The most distinctive residue of this site is a tryptophan close to the target's N-terminus, a broad aromatic surface among helices rich in histidine and arginine. The target is an FCD domain-containing protein from Nocardia, and the binder is an antibody Fv. Its structures and the effects on binding described here were all computed; no experiment has tested them.

Target sequence: MTWTELHQRTDIVHTVLARAQVDPNDPGLFAGLPDLDRLFGGVDGLLRALANRWDNHLRVKVEQAEFDGKTLVEAYLELAAEQPALRALLDAHTAIGQTTRDRALAR

Starting binder, heavy chain then light chain: VH: EVQLLESGGGLVQPGGSLRLSCAASGFPDFEEIDMWVRQAPGKGLEWVSGIDVDEDSEVYADSVKGRFTISRDNSKNTLYLQMNSLRAEDTAVYYCAYELEEFPPPSDREIWGQGTMVTVSS VL: DIQMTQSPSTLSASVGDRVTITCRASQSDTEMNAWYQQKPGKAPKLLIYKPSTLISGVPSRFSGSGSGTEFTLTISSLQPDDFATYYCQQALDDPTFGQGTKVEIK

This is the structural model for those sequences.
């Protein structure tokens, strides 16, 4: 992995999230993404990376919630309000998105 | 606001080791890529290493490959640089920097620490 | 490795001057170009990304342009706060900084 490839991956993520912010069900949501197969292993790989991004950010929110006396559900809802495009994309496109939400809420 | 503070610099003999830390104060928004950049006294900037925090993918400058290791402890929100087999040419101020997610758009794309000095001298 | 040649190395200018700094890469890089400002004793500050995208909070007198192997940073009307050292950066595989351009008071 090169420094340029790290940024190419980030650019793809930002492009897809910007599209999902407009319409998470856009038929072109994953279209025209440069080097998607090489950088992520295709759309399925990108969706798994996006799910992992949600899980990493949720973990930080849960740690803060413990400090602040907030519940896990409150942490989840705060993250969903901050990252609505990511949540909507994951809800719309994968069982992974639903499984991740269900695991976070069960914790 | 997130602020970065490097620590762990100092004077070390050639062949020695140091571990640099970069601690974030407050909760970062959403960092995506972290890096170390160094600057020898009176010289320009030199990129040292980077890491993708979501994928744990590490990249290194050729000058440090096999000697330096970048890592993160996400539970402490801390970035590390383990420096082994140090040489005189590694003498520099070492900066950490975070590239933040632009979603939602931040007021700044990168946050830099103040630097920590590493001196490799006999 | 990609070599970055930045010119001039030092530039003397007055407040109000138009300043142009040029950066040449040894290989083409169409997507990864950045400009940094650094003042003595301070960390670098990112000004411009992807040759022409101005970072939020950076004054509009700063602009970047270029593609391929040649990139420029322009300050349309130099202000007292702009006396600093400027670095270009390109990243094909590994990031490489230019040697810097020090902008001094004439």

The prefixes H: and L: mark the binder's heavy and light chains, numbered sequentially; residues without a prefix belong to the target. In the starting model, the tryptophan, Trp3, was surrounded by H:Ile33, H:Met35, H:Trp47, H:Val59 and L:Pro95. Acidic side chains faced the target's bases: H:Glu32, H:Asp54 and H:Glu101 paired with Arg53, and H:Asp52 and H:Glu55 with Arg9. H:Glu99 hydrogen-bonded to His7, while the backbones of L:Ala91 and L:Asp93 held the segment around Thr4. H:Phe27, H:Phe30 and H:Phe103 lay further out.

## Step 1: H:D34A and L:D94N

Together, these replacements in the first heavy-chain loop and third light-chain loop were predicted to be beneficial, and both were carried forward. H:Asp34 had only grazed Trp3, and H:Ala34 did the same. L:Asp94 had also made slight contact there, whereas the side chain of L:Asn94 hydrogen-bonded to the backbone of Trp3. A neutral, polar amide probably suits this spot, although the pair was not separated.

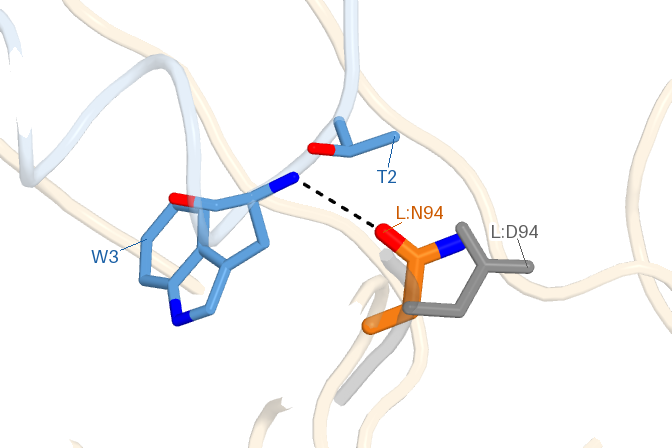
Close-up of L:D94N near target residues Thr2 and Trp3, with the old side chain gray, the new one orange and the target's residues blue. Each close-up shows one of several predicted models, with close polar atoms joined by dashes; the discussion ignores those that don't recur across predictions.

## Step 2: H:D54F and H:E99Y

The double replacement was predicted to be deleterious, so the working design stayed as it was. H:Asp54, in the second heavy-chain loop, had formed a salt bridge with Arg53 and a hydrogen bond to His57. H:Phe54 still lay against both residues but could offer neither interaction. In the third loop, H:Tyr99 kept its packing on His7 but lost the hydrogen bond made by H:Glu99. The likely cause is the loss of acidic groups facing basic or polar partners, with the two shares unresolved.

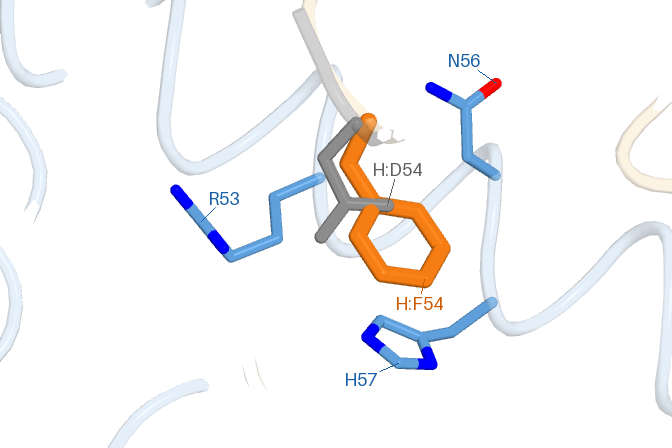
Close-up of H:D54F beside target residues Arg53, Asn56 and His57.

## Step 3: H:I51A, H:E99R and H:F103H

Predicted affinity decreased with this trio, and none of it was kept. In the working design, H:Ile51 made light contact with Trp3 and Leu6, H:Glu99 hydrogen-bonded to His7, and H:Phe103 lay at the margin near His14. The variant could not be placed reliably, so its new contacts are unknown. One plausible factor is the charge reversal at H:99, which put a positive side chain into a site already containing Arg9 and Arg53.

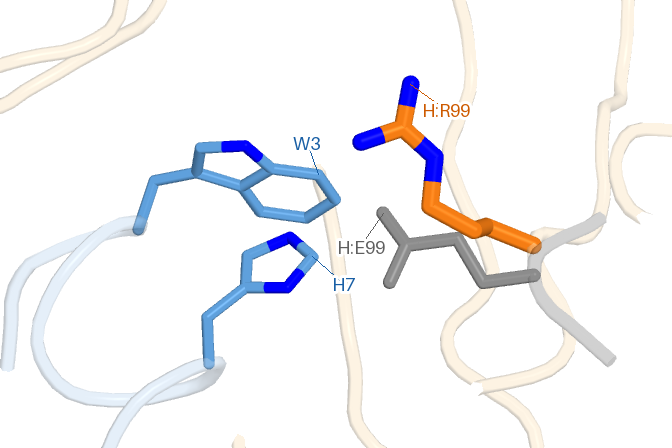
Close-up of H:E99R with target residues Trp3 and His7.

## Step 4: H:F30Y and H:E101F

This pair was predicted to be neutral, and the working design was retained. H:Tyr30 kept the contact of H:Phe30 with Gln83 and added one with Glu82. H:Glu101 had hydrogen-bonded to His14; H:Phe101 instead packed against His14 and Leu17. Aromatic packing may have offset the lost polar contact, which would make H:101 more permissive than its acidic side chain suggests.

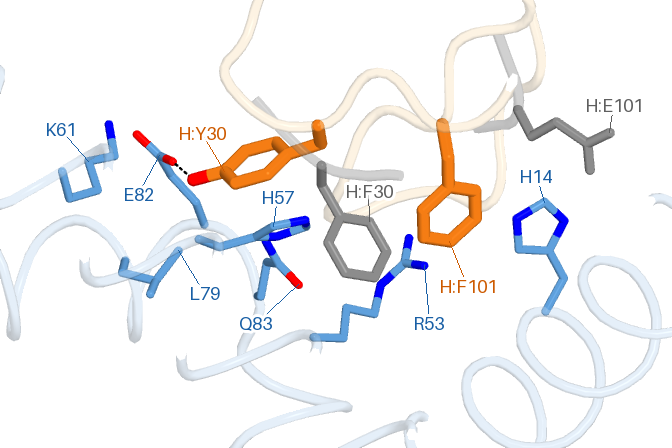
Close-up of H:F30Y and H:E101F, with target residues including His14, Arg53, Glu82 and Gln83.

## Step 5: H:D52W, H:E99L and H:E101Q

The variant was expected to be a weaker binder and was set aside. H:Asp52 had packed on Leu6, H:Glu99 had hydrogen-bonded to His7, and H:Glu101 had done the same with His14. No dependable model of the new arrangement was available, so the fate of these contacts cannot be read. Tryptophan is far bulkier than aspartate and leucine cannot replace glutamate's hydrogen bond, so either change could plausibly have contributed.

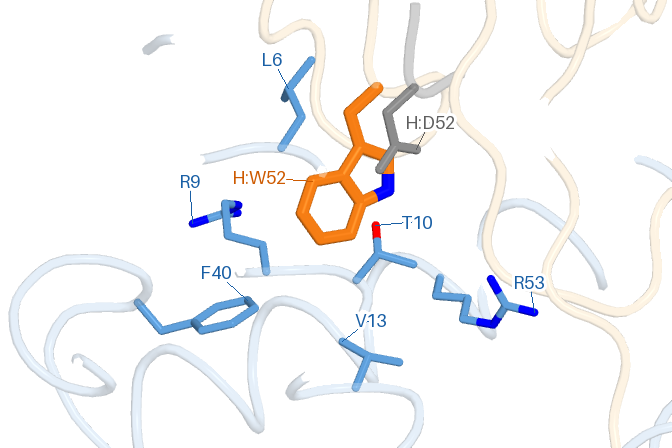
Close-up of H:D52W among target residues Leu6, Arg9, Thr10, Val13, Phe40 and Arg53.

## Step 6: H:I33H and H:S57N

Predicted affinity increased, and both replacements entered the working design. H:Ile33, at the center of the site, had packed against Trp3, Leu6, His7 and Thr10. H:His33 gave up Leu6 but kept the other three and gained a hydrogen bond to Thr10. In the second loop, H:Ser57 had barely reached Met1 and Leu6, while H:Asn57 packed more firmly on Leu6. Histidine probably helps by combining an aromatic ring with polarity, though H:S57N may share the benefit.

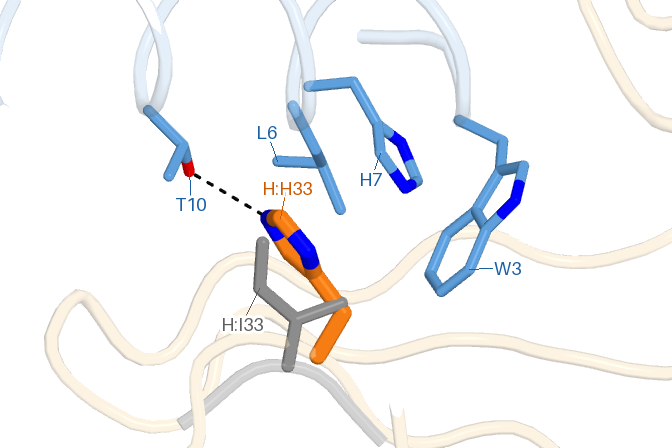
Close-up of H:I33H with target residues Trp3, Leu6, His7 and Thr10.

## Step 7: H:H33S and L:D93Q

This combination was predicted to be strongly deleterious and was not carried forward. H:Ser33 retained only the packing on Trp3, losing His7 and both interactions with Thr10. H:Asp54 also lost its contacts with His57. By contrast, L:Gln93 preserved everything recorded for L:Asp93: packing on Thr2 and backbone hydrogen bonds to Trp3 and Thr4. The contact losses therefore point toward H:33, where serine is probably too small to do histidine's work, but L:D93Q was not tested alone.

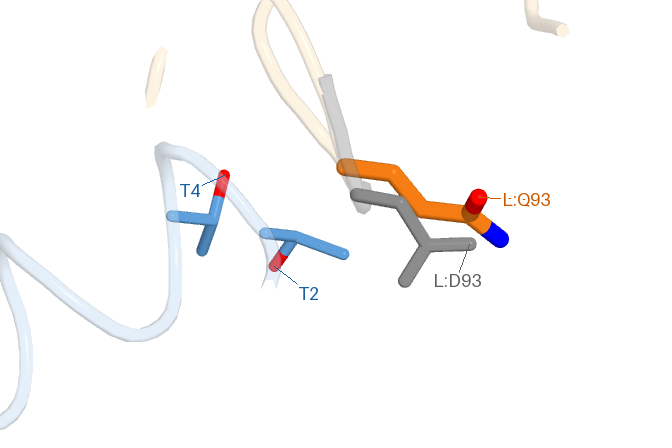
Close-up of L:D93Q beside target residues Thr2 and Thr4.

## Step 8: H:E32F and L:A91S

The pair was predicted to be deleterious, leaving the working design unchanged. H:Glu32 had packed on Thr10 and His14, hydrogen-bonded to His14 and formed a salt bridge with Arg53. H:Phe32 had no lasting contact with the target, and the salt bridge between H:Asp54 and Arg53 disappeared too. H:Glu101 and H:Phe103 picked up contacts around His14 without rescuing the prediction. At L:91, the hydrogen bond to Thr4 passed from alanine's backbone to serine's side chain. Losing the acid opposite Arg53 is the likelier problem.

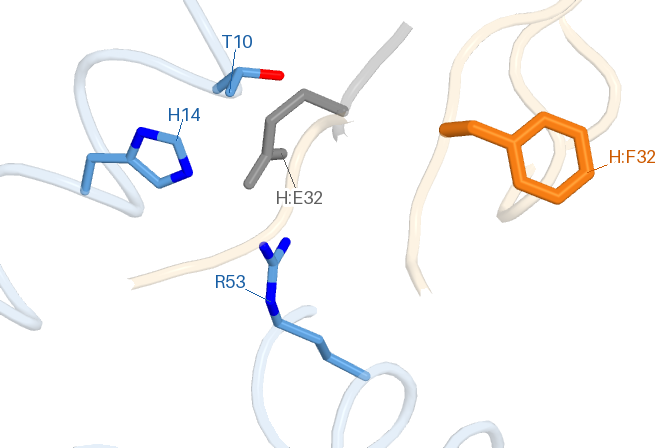
Close-up of H:E32F near target residues Thr10, His14 and Arg53.

## Step 9: H:E31D, H:D56L and L:D93S

All three replacements were carried forward, because the variant was expected to be a stronger binder. H:Glu31 had made no lasting contact; H:Asp31 packed on His14, hydrogen-bonded to it and formed a salt bridge with Arg53. Since both side chains are acidic, the shorter length of aspartate probably matters here. H:Leu56, like H:Asp56, only brushed Asn56. L:Ser93 kept the packing on Thr2 and the backbone bonds to Trp3 and Thr4. New polar contacts also appeared from H:Glu55 to Asn52 and from H:Ser75 to Glu63. The three contributions remain unseparated.

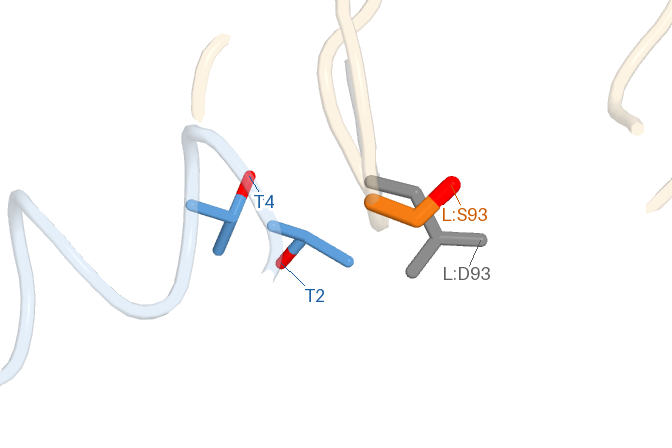
Close-up of L:D93S with target residues Thr2 and Thr4.

## Step 10: H:F30V, H:E58A and H:F103Y

Predicted affinity decreased, and the working design was kept. None of the three original side chains touched the target steadily, and none of the new ones did so; H:Val30 merely skimmed Arg53. Elsewhere, the model lost hydrogen bonds from H:His33 to His7 and from H:Glu55 to Asn52, along with the packing of L:Asn94 on Thr2. Direct contacts at the edited positions do not explain the decline.

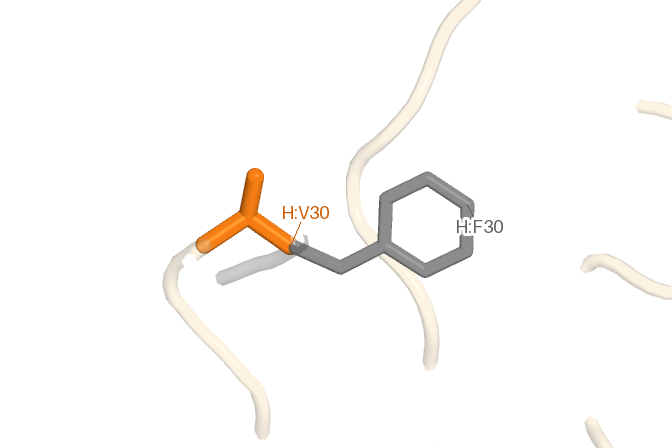
Close-up of H:F30V, with no target residue near enough to be drawn.

## Step 11: H:F103Y and L:L92A

This variant was predicted to be neutral, so the working design did not change. H:103 remained free of target contact with either aromatic residue. L:Leu92 had made a backbone hydrogen bond to Thr4, which L:Ala92 lost while keeping only slight contact. The bond between H:His33 and His7 vanished as well. Neighboring backbone bonds to Thr4 may provide enough redundancy to absorb the loss.

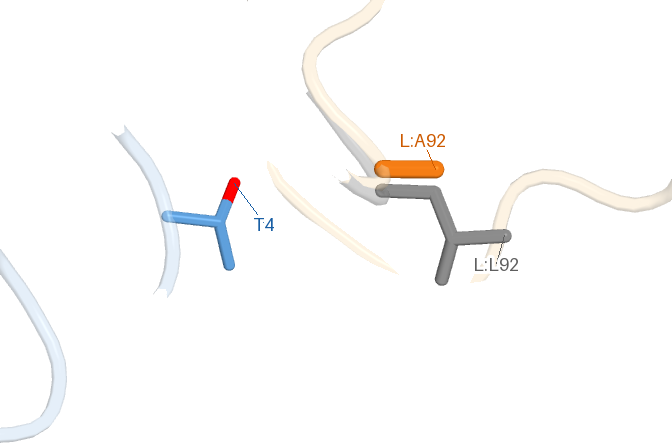
Close-up of L:L92A beside target residue Thr4.

## Step 12: H:F30V and L:A91S

Again the prediction was neutral, and neither replacement was adopted. H:30 had no steady partner before or after the change. L:Ser91 retained the hydrogen bond to Thr4 because, as with L:Ala91, it came from the backbone. H:His33 again lost its bond to His7 without a predicted penalty. Seen beside Step 10, this result suggests that H:F30V was not the main problem there, and beside Step 8 it shifts suspicion toward H:E32F.

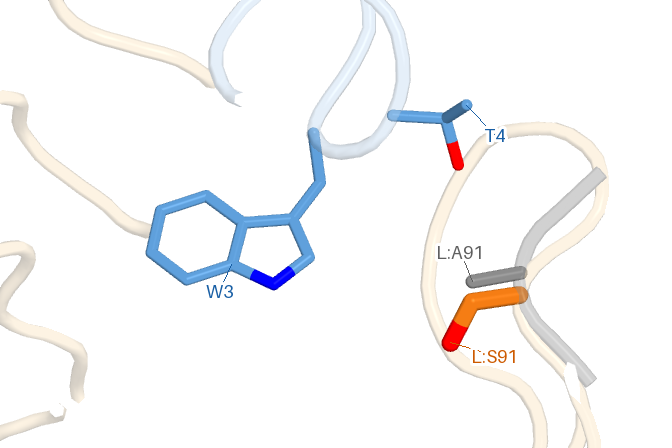
Close-up of L:A91S near target residues Trp3 and Thr4.

## Step 13: H:L56P, H:V59I and L:S93R

The trio was predicted to be strongly deleterious, and the working design stood. H:Ile59 still packed on Met1, Thr2, Trp3 and Leu6, just as H:Val59 had. L:Arg93 likewise kept the Thr2 packing and backbone bonds of L:Ser93. H:Pro56 lost only a faint contact with Asn56. Polar contacts from H:Glu55 to Asn52 and H:Ser75 to Glu63 disappeared, as did L:Asn94's packing on Thr2. These changes do not fully explain so large a drop or identify its source.

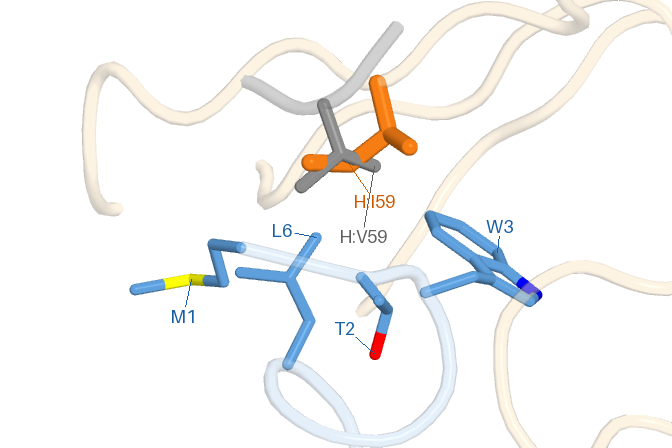
Close-up of H:V59I with target residues Met1, Thr2, Trp3 and Leu6.

## Step 14: H:L56S and H:F103Y

A large decrease in affinity was predicted, and both replacements were rejected. H:Tyr103 actually gained contacts, hydrogen-bonding to the backbones of Leu17 and Ala18 and packing on Leu17 and Ala85. Meanwhile, H:His33 lost its bond to His7, H:Asp54 its bond to His57 and H:Glu55 its bond to Asn52. Because H:F103Y was neutral alongside L:L92A, suspicion falls on H:L56S. Yet H:Leu56 had barely touched the target, so its apparent importance is not explained by direct contact.

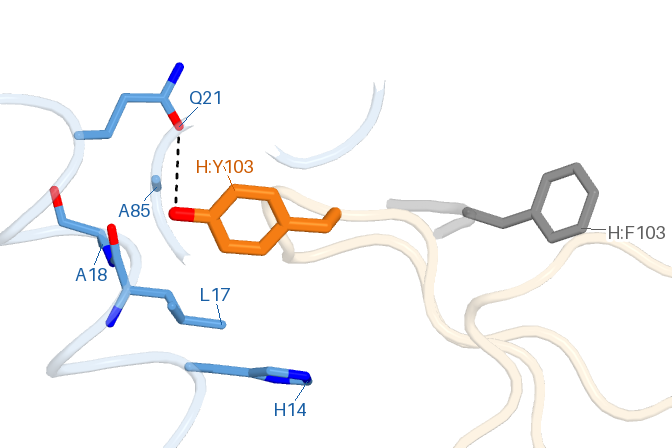
Close-up of H:F103Y, with the old binder laid onto the new pose and target residues His14, Leu17, Ala18, Gln21 and Ala85 drawn.

## Step 15: H:D31G, H:G50L and L:N94L

Here too the variant was predicted to be strongly deleterious, and the working design was unchanged. H:Asp31 had engaged His14 and Arg53, and L:Asn94 had bonded to the backbone of Trp3 while packing on Thr2. H:Gly50 had only grazed Trp3. The variant's placement was too uncertain to show what replaced these contacts. Glycine cannot supply aspartate's charge, nor leucine asparagine's side-chain hydrogen bond, so both losses are plausible contributors.

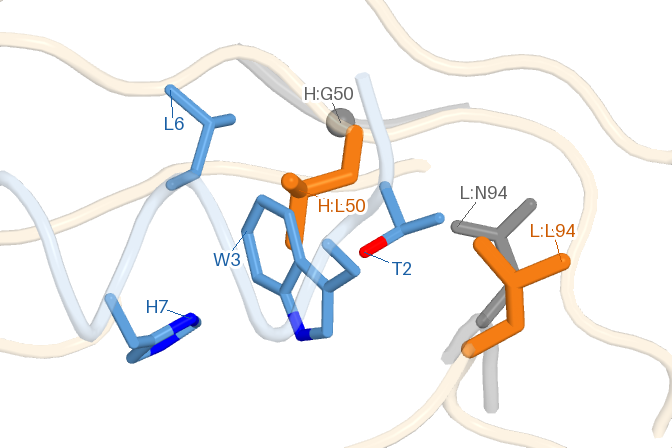
Close-up of L:N94L and H:G50L, with the variant laid onto the earlier design's pose and target residues Thr2, Trp3, Leu6 and His7 drawn.

## Step 16: H:E102D and H:F103Y

The prediction was neutral, and the working design remained in place. Neither H:Glu102 nor H:Phe103 had a steady target contact, and their replacements gained none. Both substitutions are conservative, exchanging one acid for another and one aromatic ring for another. At positions facing away from firm contacts, such changes probably have little to act on.

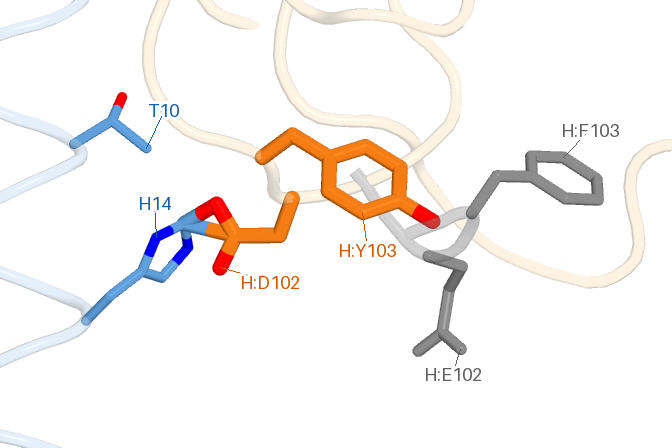
Close-up of H:E102D and H:F103Y, with the old binder laid onto the new pose and target residues Thr10 and His14 drawn.

## The final design

The best design overall was the one reached at Step 9. It was predicted to be a far stronger binder than the start, and it carries H:E31D, H:I33H, H:D34A, H:D56L, H:S57N, L:D93S and L:D94N.

Final binder, heavy chain then light chain: VH: EVQLLESGGGLVQPGGSLRLSCAASGFPDFDEHAMWVRQAPGKGLEWVSGIDVDELNEVYADSVKGRFTISRDNSKNTLYLQMNSLRAEDTAVYYCAYELEEFPPPSDREIWGQGTMVTVSS VL: DIQMTQSPSTLSASVGDRVTITCRASQSDTEMNAWYQQKPGKAPKLLIYKPSTLISGVPSRFSGSGSGTEFTLTISSLQPDDFATYYCQQALSNPTFGQGTKVEIK

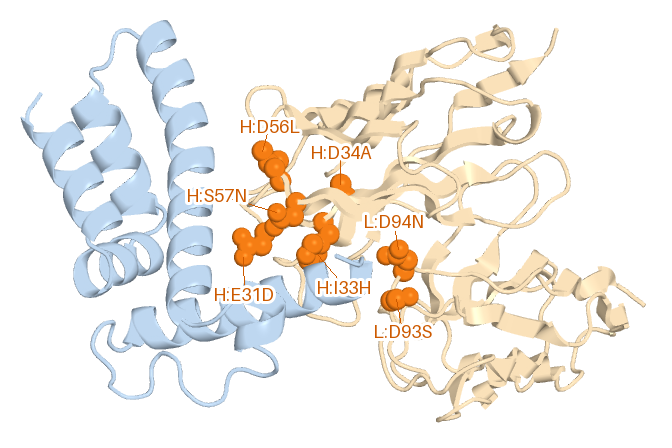
The whole final complex, with the target pale blue, the binder pale orange and side chains that differ from the start shown as orange spheres.

## What this target wants from a binder

The predictions favor an aromatic and hydrophobic cradle for Trp3, formed by H:His33, H:Met35, H:Trp47, H:Val59 and L:Pro95. At H:33, histidine looks better than isoleucine or serine, combining ring packing with polar reach toward His7 and Thr10. Its bond to His7 seems dispensable, since two neutral variants lost it.

Around that cradle, the models favor acids facing the target's bases. H:Asp31 and H:Asp54 meet Arg53, and H:Glu55 meets Arg9. Removing acids at H:31, H:32 or H:54 accompanied poorer predictions, though always in combinations. H:Glu99 deserves similar caution: tyrosine, arginine and leucine all appeared in weaker variants. H:101 seems more tolerant, as phenylalanine was accepted there.

On the light chain, a polar, uncharged side chain is favored at L:94, where asparagine reaches the backbone of Trp3. Serine is the preferred choice so far at L:93, but the backbone contacts there survived every replacement, so they do not explain the preference. L:91 and L:92 tolerated small changes.

The predictions advise against replacing H:Leu56 with proline or serine, even though the reason is unclear. They also give little incentive to refine H:30 or H:103 with similar side chains. The more promising course is to preserve the Trp3 cradle and its acidic surroundings, then test uncertain positions one at a time.